Interviewer: The starting design is a nanobody against a Pseudomonas type II and III secretion system protein.

The target sequence: MRWKIALLLLASASAASVQAADLKFSSAVDFTKMEVLLKDDQGANPDLVHLSVALAPAATERARAISLEALGQPLNLSINGQHISTGTVRSELGGELRITMSRSVAKRLLPTLID

The nanobody sequence: QVQLQESGGGLVQAGGSLRLSCAASGSTFRVISLGWYRQAPGKEREFVATITMFGSTEYADSVKGRFTISRDNAKNTVYLQMNSLKPEDTAVYYCAVDDKGIFSYDIEPYYWGQGTQVTVSS

Structure prediction before any mutation:
Amino acid sequence: MRWKIALLLLASASAASVQAADLKFSSAVDFTKMEVLLKDDQGANPDLVHLSVALAPAATERARAISLEALGQPLNLSINGQHISTGTVRSELGGELRITMSRSVAKRLLPTLID
Amino acid sequence: QVQLQESGGGLVQAGGSLRLSCAASGSTFRVISLGWYRQAPGKEREFVATITMFGSTEYADSVKGRFTISRDNAKNTVYLQMNSLKPEDTAVYYCAVDDKGIFSYDIEPYYWGQGTQVTVSS
């Protein structure tokens, strides 16, 4: 019956299509500059932490290639082996990134940035 | 959400100078590229200058060498120093967020303020 086939295809497509692509960085290799804004009383959401990074040339090319392949799709961002967030990009990523995360994610990530 | 407030416009003689300011609130000033755009009466809005999180700049050809964009992170403010002004620089100047290179939970909405009028008389 076409309904049963459609349900199977939707289940398979749903499982596969939910899997976001991965963008992974090692801060020691991939970041040439890092700034962290830990607190902004003027910000819209004070529970967020903002990491601004400049990427090394090889990391820039990798980010560019992955973001182009995933335009309009979710990307999973990981830094130093830790999942940071899932985001959607509207255009290719360049050599400077803004990465927004919850305070709990930041609490786990930040010590790794200075080791 | 980022809220932008432009200021510093006015009336100036040709050859004069003005400094425009764009104060950011409602989100972190350091997170993104900021740009200046302008719109003369009856024309489409055009790009003037942009500055990235770490200070890289880009200018429209029509303003290179005369305009300088800068940022002061301590004041959450971007400046456009406009020198050697010409009558063709007359426009409403707008500050806007450039979201290229933003990776976050969601893409932040863009805001355009009311703009600031710059009038250059001969």

How does it sit?

Designer: In CDR2, F54 lies against target K33, E35, S52, V53, A54 and E96. In CDR3, G101 and F103 pair backbones with the target strand around R98, while F103's ring meets target L75 and L77. Structures and binding effects here are all computed, not measured. Numbering is sequential along each chain, and residues are the nanobody's unless marked as target.

Interviewer: Does S27N/M53Y/F54R improve recognition of the target?

Designer: No, predicted recognition worsens, and no reliable pose emerges. Arginine may suit F54's site poorly, given nearby target K33, but the other substitutions could contribute.

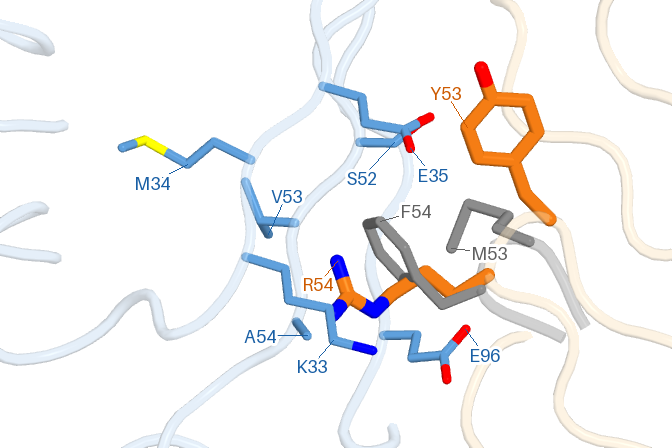
F54R and M53Y overlaid on the earlier pose near target K33, E35 and E96, with old side chains gray, new ones orange and target residues blue. Each close-up shows one of several predicted models, with close polar atoms joined by dashes; the description keeps to bonds found in a majority of the models.

Interviewer: Does V31L/F54D/I102R reduce affinity?

Designer: Yes, predicted affinity falls sharply, and placement is uncertain. Repulsion is plausible: aspartate would face target E35 and E96, and arginine target R98.

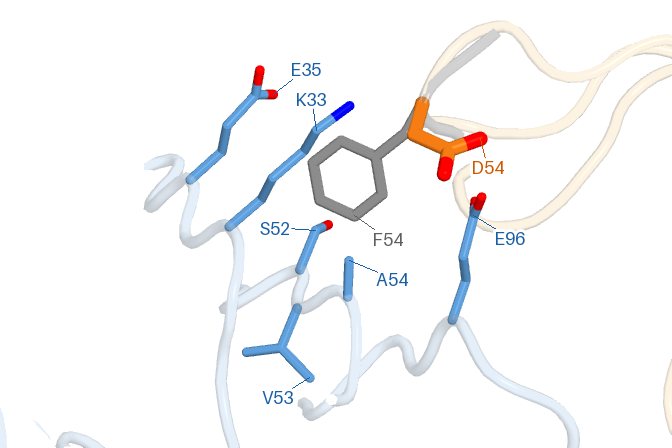
F54D overlaid on the earlier pose near target E35 and E96.

Interviewer: Is I102V a gain-of-binding variant?

Designer: No, modelled binding is about neutral. The shorter valine nearly leaves target R98, perhaps offset by a new hydrogen bond from S104 to target T100.

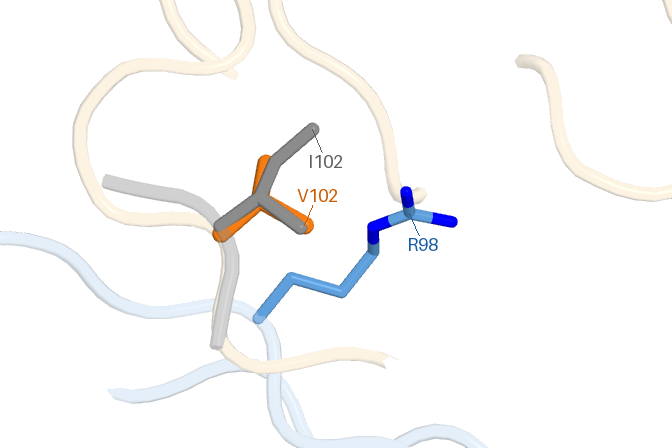
I102V beside target R98.

Interviewer: Does S104G improve recognition?

Designer: No, predicted recognition is essentially unaffected. Serine only grazes the target around T88, so glycine probably sacrifices little. The starting design remains the incumbent.

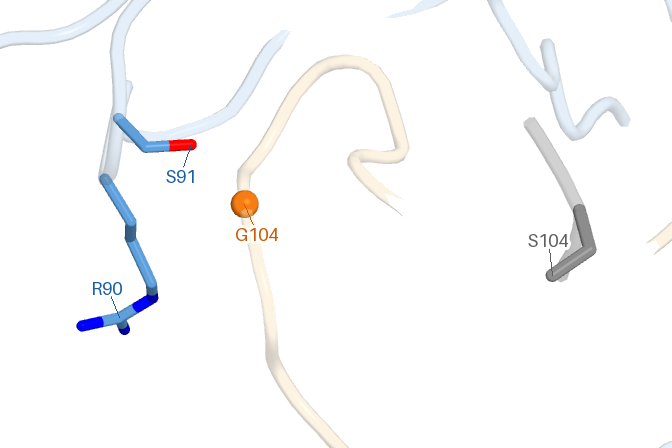
S104G near target R90 and S91, with the old binder overlaid on the new pose.

Interviewer: Does V31L/I32Y/K100R reduce affinity?

Designer: No, it raises predicted affinity and becomes the incumbent. The longer L31 keeps target H50, reaches target L37 and hydrogen-bonds through its backbone to target R98. Positions 32 and 100 stay peripheral, so leucine's packing is a plausible but unisolated cause.

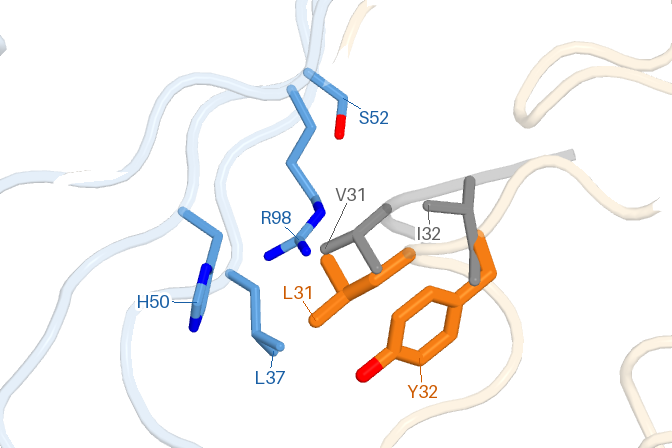
V31L and I32Y near target L37, H50 and R98.

Interviewer: Should S104E count as a gain-of-binding variant?

Designer: Yes, it gains predicted binding and is kept. Serine merely brushes target T100, whereas glutamate pairs backbones with target T88 and rests against target R90, whose positive charge may suit it. The pose shifts, adding a salt bridge between D99 and target R98.

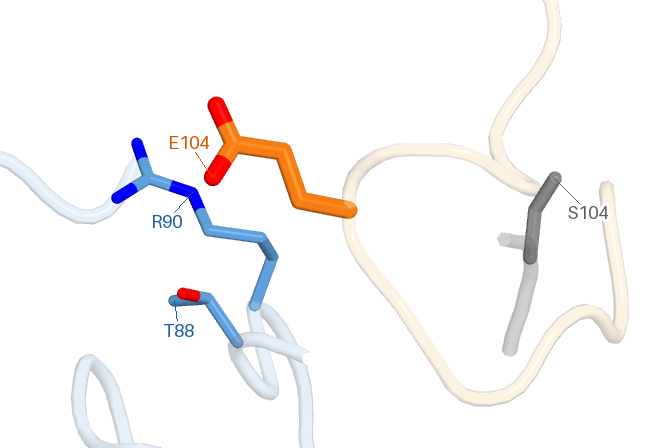
S104E near target T88 and R90, with the old binder overlaid on the new pose.

Interviewer: Does S56R confer better recognition?

Designer: No, computed recognition stays about level, so serine remains. Its hydrogen bond to target E96 looks dispensable, and arginine scarcely engages that residue despite the opposite charge.

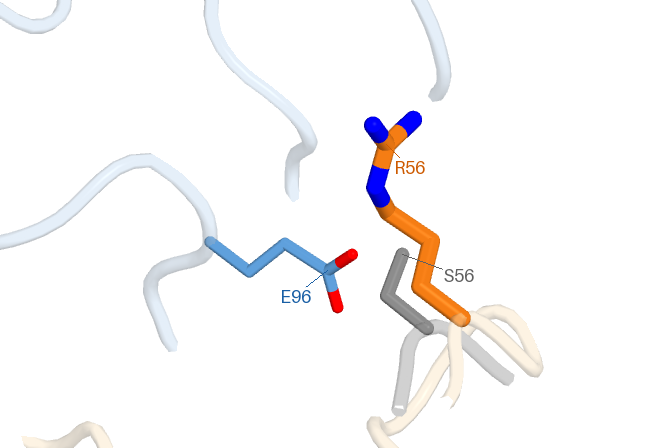
S56R beside target E96.

Interviewer: Does T50L/E104M lower affinity?

Designer: Yes, predicted affinity drops. Methionine settles against target T100, giving up glutamate's contacts with target T88 and R90. Position 50 has no lasting target contact either way, though it could act indirectly.

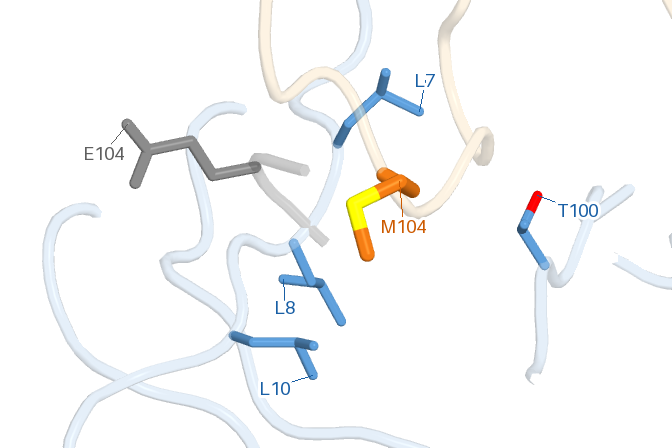
E104M near target L7, L8, L10 and T100, with the old binder overlaid on the new pose.

Interviewer: On this incumbent, does I102V gain binding?

Designer: No, it loses predicted binding. I102 now nestles among target L93, L97 and I99, and valine leaves that hydrophobic patch for target R98. The once neutral substitution probably costs more because isoleucine has different neighbours here.

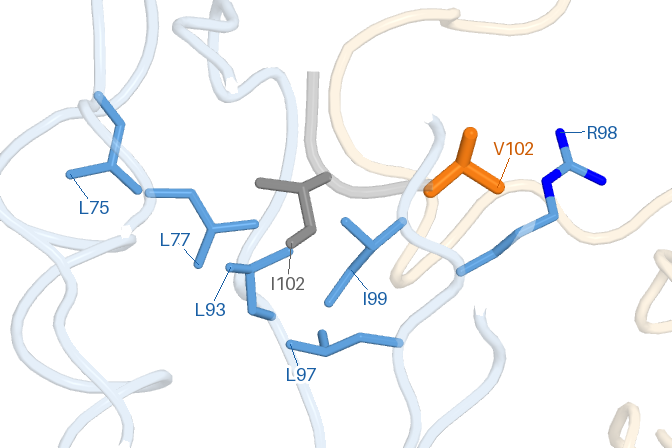
I102V near target L93, L97, R98 and I99.

Interviewer: Does L34Y/D99R improve recognition?

Designer: Yes, predicted recognition improves, and both are carried forward. Position 99 trades its salt bridge with target R98 for a backbone hydrogen bond, while position 34 stays off the interface. F103 gains target V89 and Y105 gains target G87, but the contacts don't reveal which substitution helps.

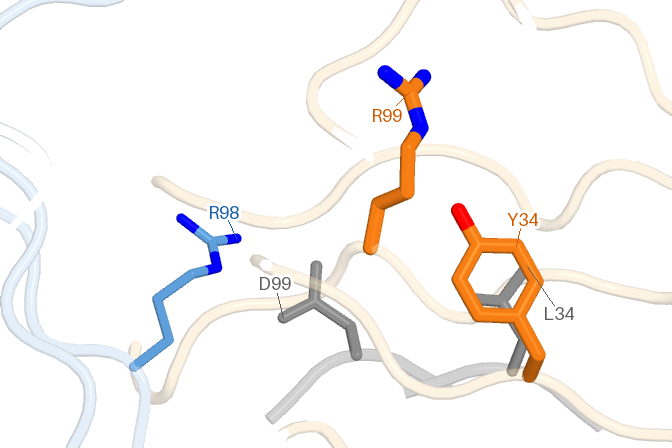
D99R and L34Y with target R98.

Interviewer: Does D106A/I107D reduce affinity?

Designer: Yes, modelled affinity declines. Alanine removes only marginal contacts, and D107 replaces packing against target R90 with a salt bridge. However, the pose shifts and I102 loses target L93 and L97, which may outweigh the charge pairing.

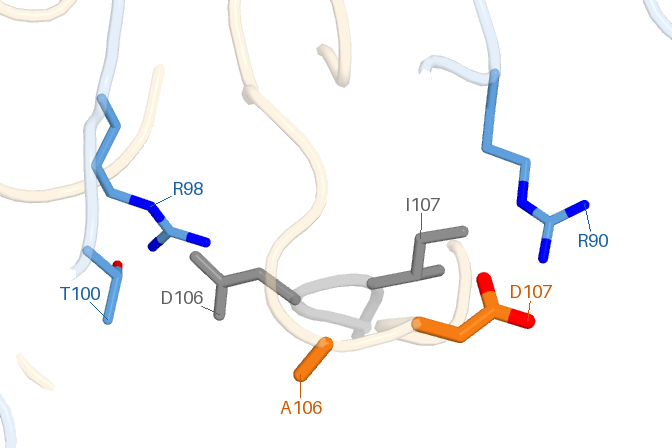
I107D and D106A with target R90, R98 and T100.

Interviewer: Is S56R/I102V/F103P a gain-of-binding variant?

Designer: No, it loses predicted binding. R56 drops the hydrogen bond to target E96, valine again leaves isoleucine's patch, and proline meets target L93 instead of L75, L77 and V89. Lost hydrophobic coverage is the likely cost.

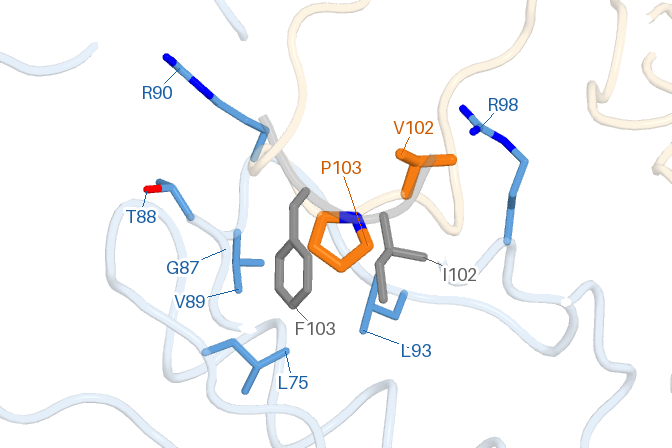
F103P and I102V near target L75, V89, L93 and R98.

Interviewer: Does F54W/I102V/Y105W improve recognition?

Designer: No, predicted recognition is far worse. W54 keeps phenylalanine's neighbours but loses the backbone hydrogen bond to target E96, perhaps through bulk. V102 hardly reaches the target, and W105 exchanges a hydrogen bond to target S85 for one to target T86's backbone.

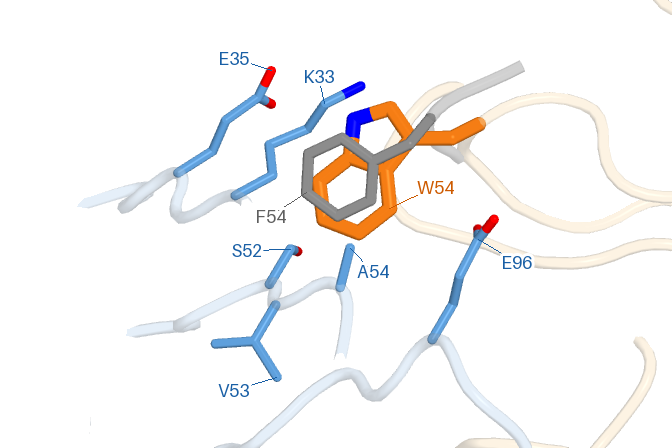
F54W near target K33, E35, A54 and E96.

Interviewer: Does R30W/F103Y reduce affinity?

Designer: Yes, computed affinity falls greatly. W30 forfeits a salt bridge with target E35. Y103 keeps target L75 and L77 but loses target S85, G87 and V89, so its hydroxyl may fit poorly. E104's backbone pairing with target T88 also goes.

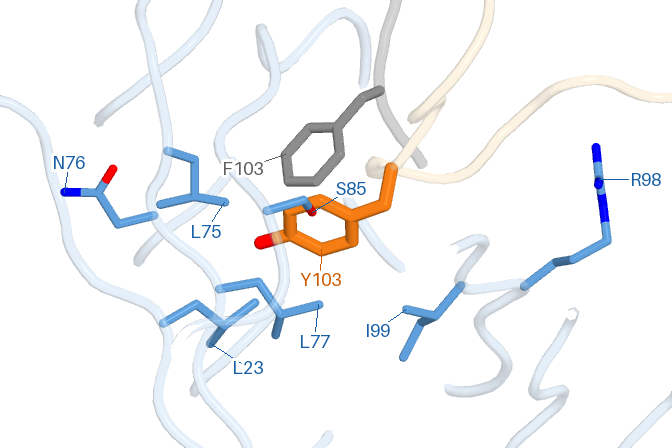
F103Y near target L75, L77 and S85.

Interviewer: Does Y34L/R100K/I107D gain binding?

Designer: No, predicted binding weakens. Position 34 still lacks steady contact, K100 no longer puts a positive charge beside target R90, and D107 forms a salt bridge with that arginine. These contacts don't explain the loss.

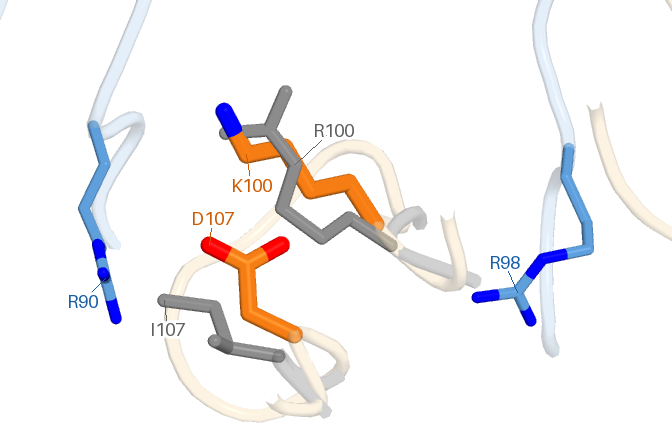
R100K and I107D near target R90 and R98.

Interviewer: Does F54V/R99K confer better recognition?

Designer: No, modelled recognition worsens severely. Valine retains the backbone hydrogen bond to target E96 but loses the ring's broad packing, suggesting that bond is not enough. K99 also loses the backbone hydrogen bond to target R98.

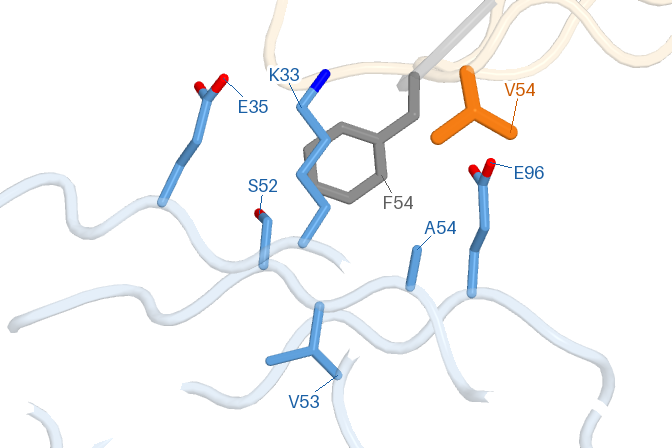
F54V near target K33, E35, A54 and E96.

Interviewer: Does Y32L/F103R/I107L lower affinity?

Designer: Yes, predicted affinity drops steeply, with no dependable pose. Burying arginine's charge among target L75, L77 and V89 would probably be costly, though the new leucines may share responsibility.

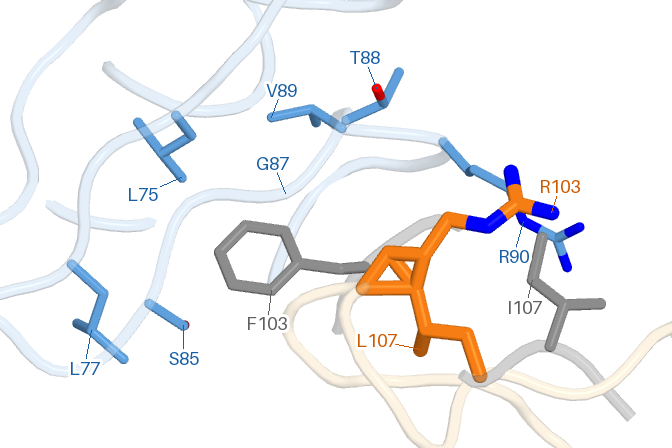
F103R and I107L near target L75, L77, V89 and R90.

Interviewer: Is F54I/R100Y/F103Y a gain-of-binding variant?

Designer: No, it loses heavily in predicted binding. The pose is too uncertain to read, but altering both broadly packed phenylalanines plausibly outweighs any relief of repulsion between R100 and target R90.

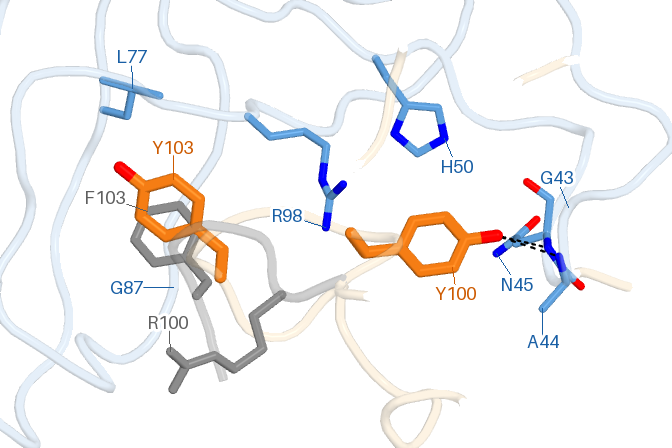
F103Y and R100Y with target H50, L77, G87 and R98.

Interviewer: Which design comes out best?

Designer: The one carrying V31L/I32Y/L34Y/D99R/K100R/S104E. Its predicted binding is far better than the starting design's, with moderate confidence in the interface.

Its sequence: QVQLQESGGGLVQAGGSLRLSCAASGSTFRLYSYGWYRQAPGKEREFVATITMFGSTEYADSVKGRFTISRDNAKNTVYLQMNSLKPEDTAVYYCAVDRRGIFEYDIEPYYWGQGTQVTVSS

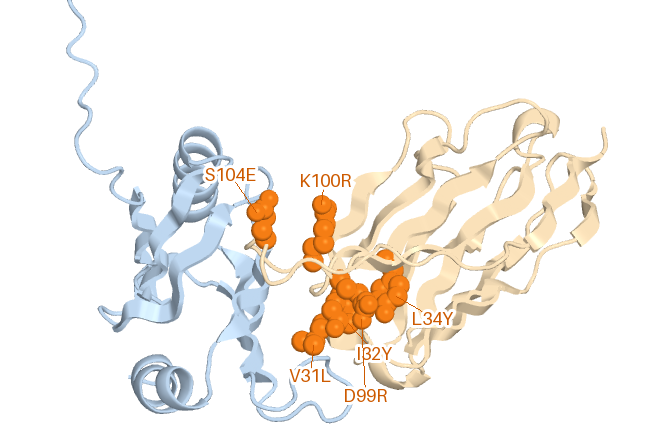
The final complex, with the target pale blue, the binder pale orange and substituted side chains as orange spheres.

Interviewer: What does this target want from a binder?

Designer: The predictions favor closely fitted hydrophobic side chains: F54 across the target strands bearing E35, S52 and E96, F103 against target L75, L77 and V89, I102 among target L93, L97 and I99, and L31 against target L37 and H50. They also favor glutamate at 104, beside target R90 and backbone-paired with target T88.

They disfavor shortening I102 once it occupies its patch, and variants with aspartate at 107 fare worse despite the salt bridge. Every variant replacing F54 or F103 loses predicted binding, even with another aromatic. Those substitutions always come with others, but the pattern favors keeping both phenylalanines and avoiding charged, smaller or bulkier replacements.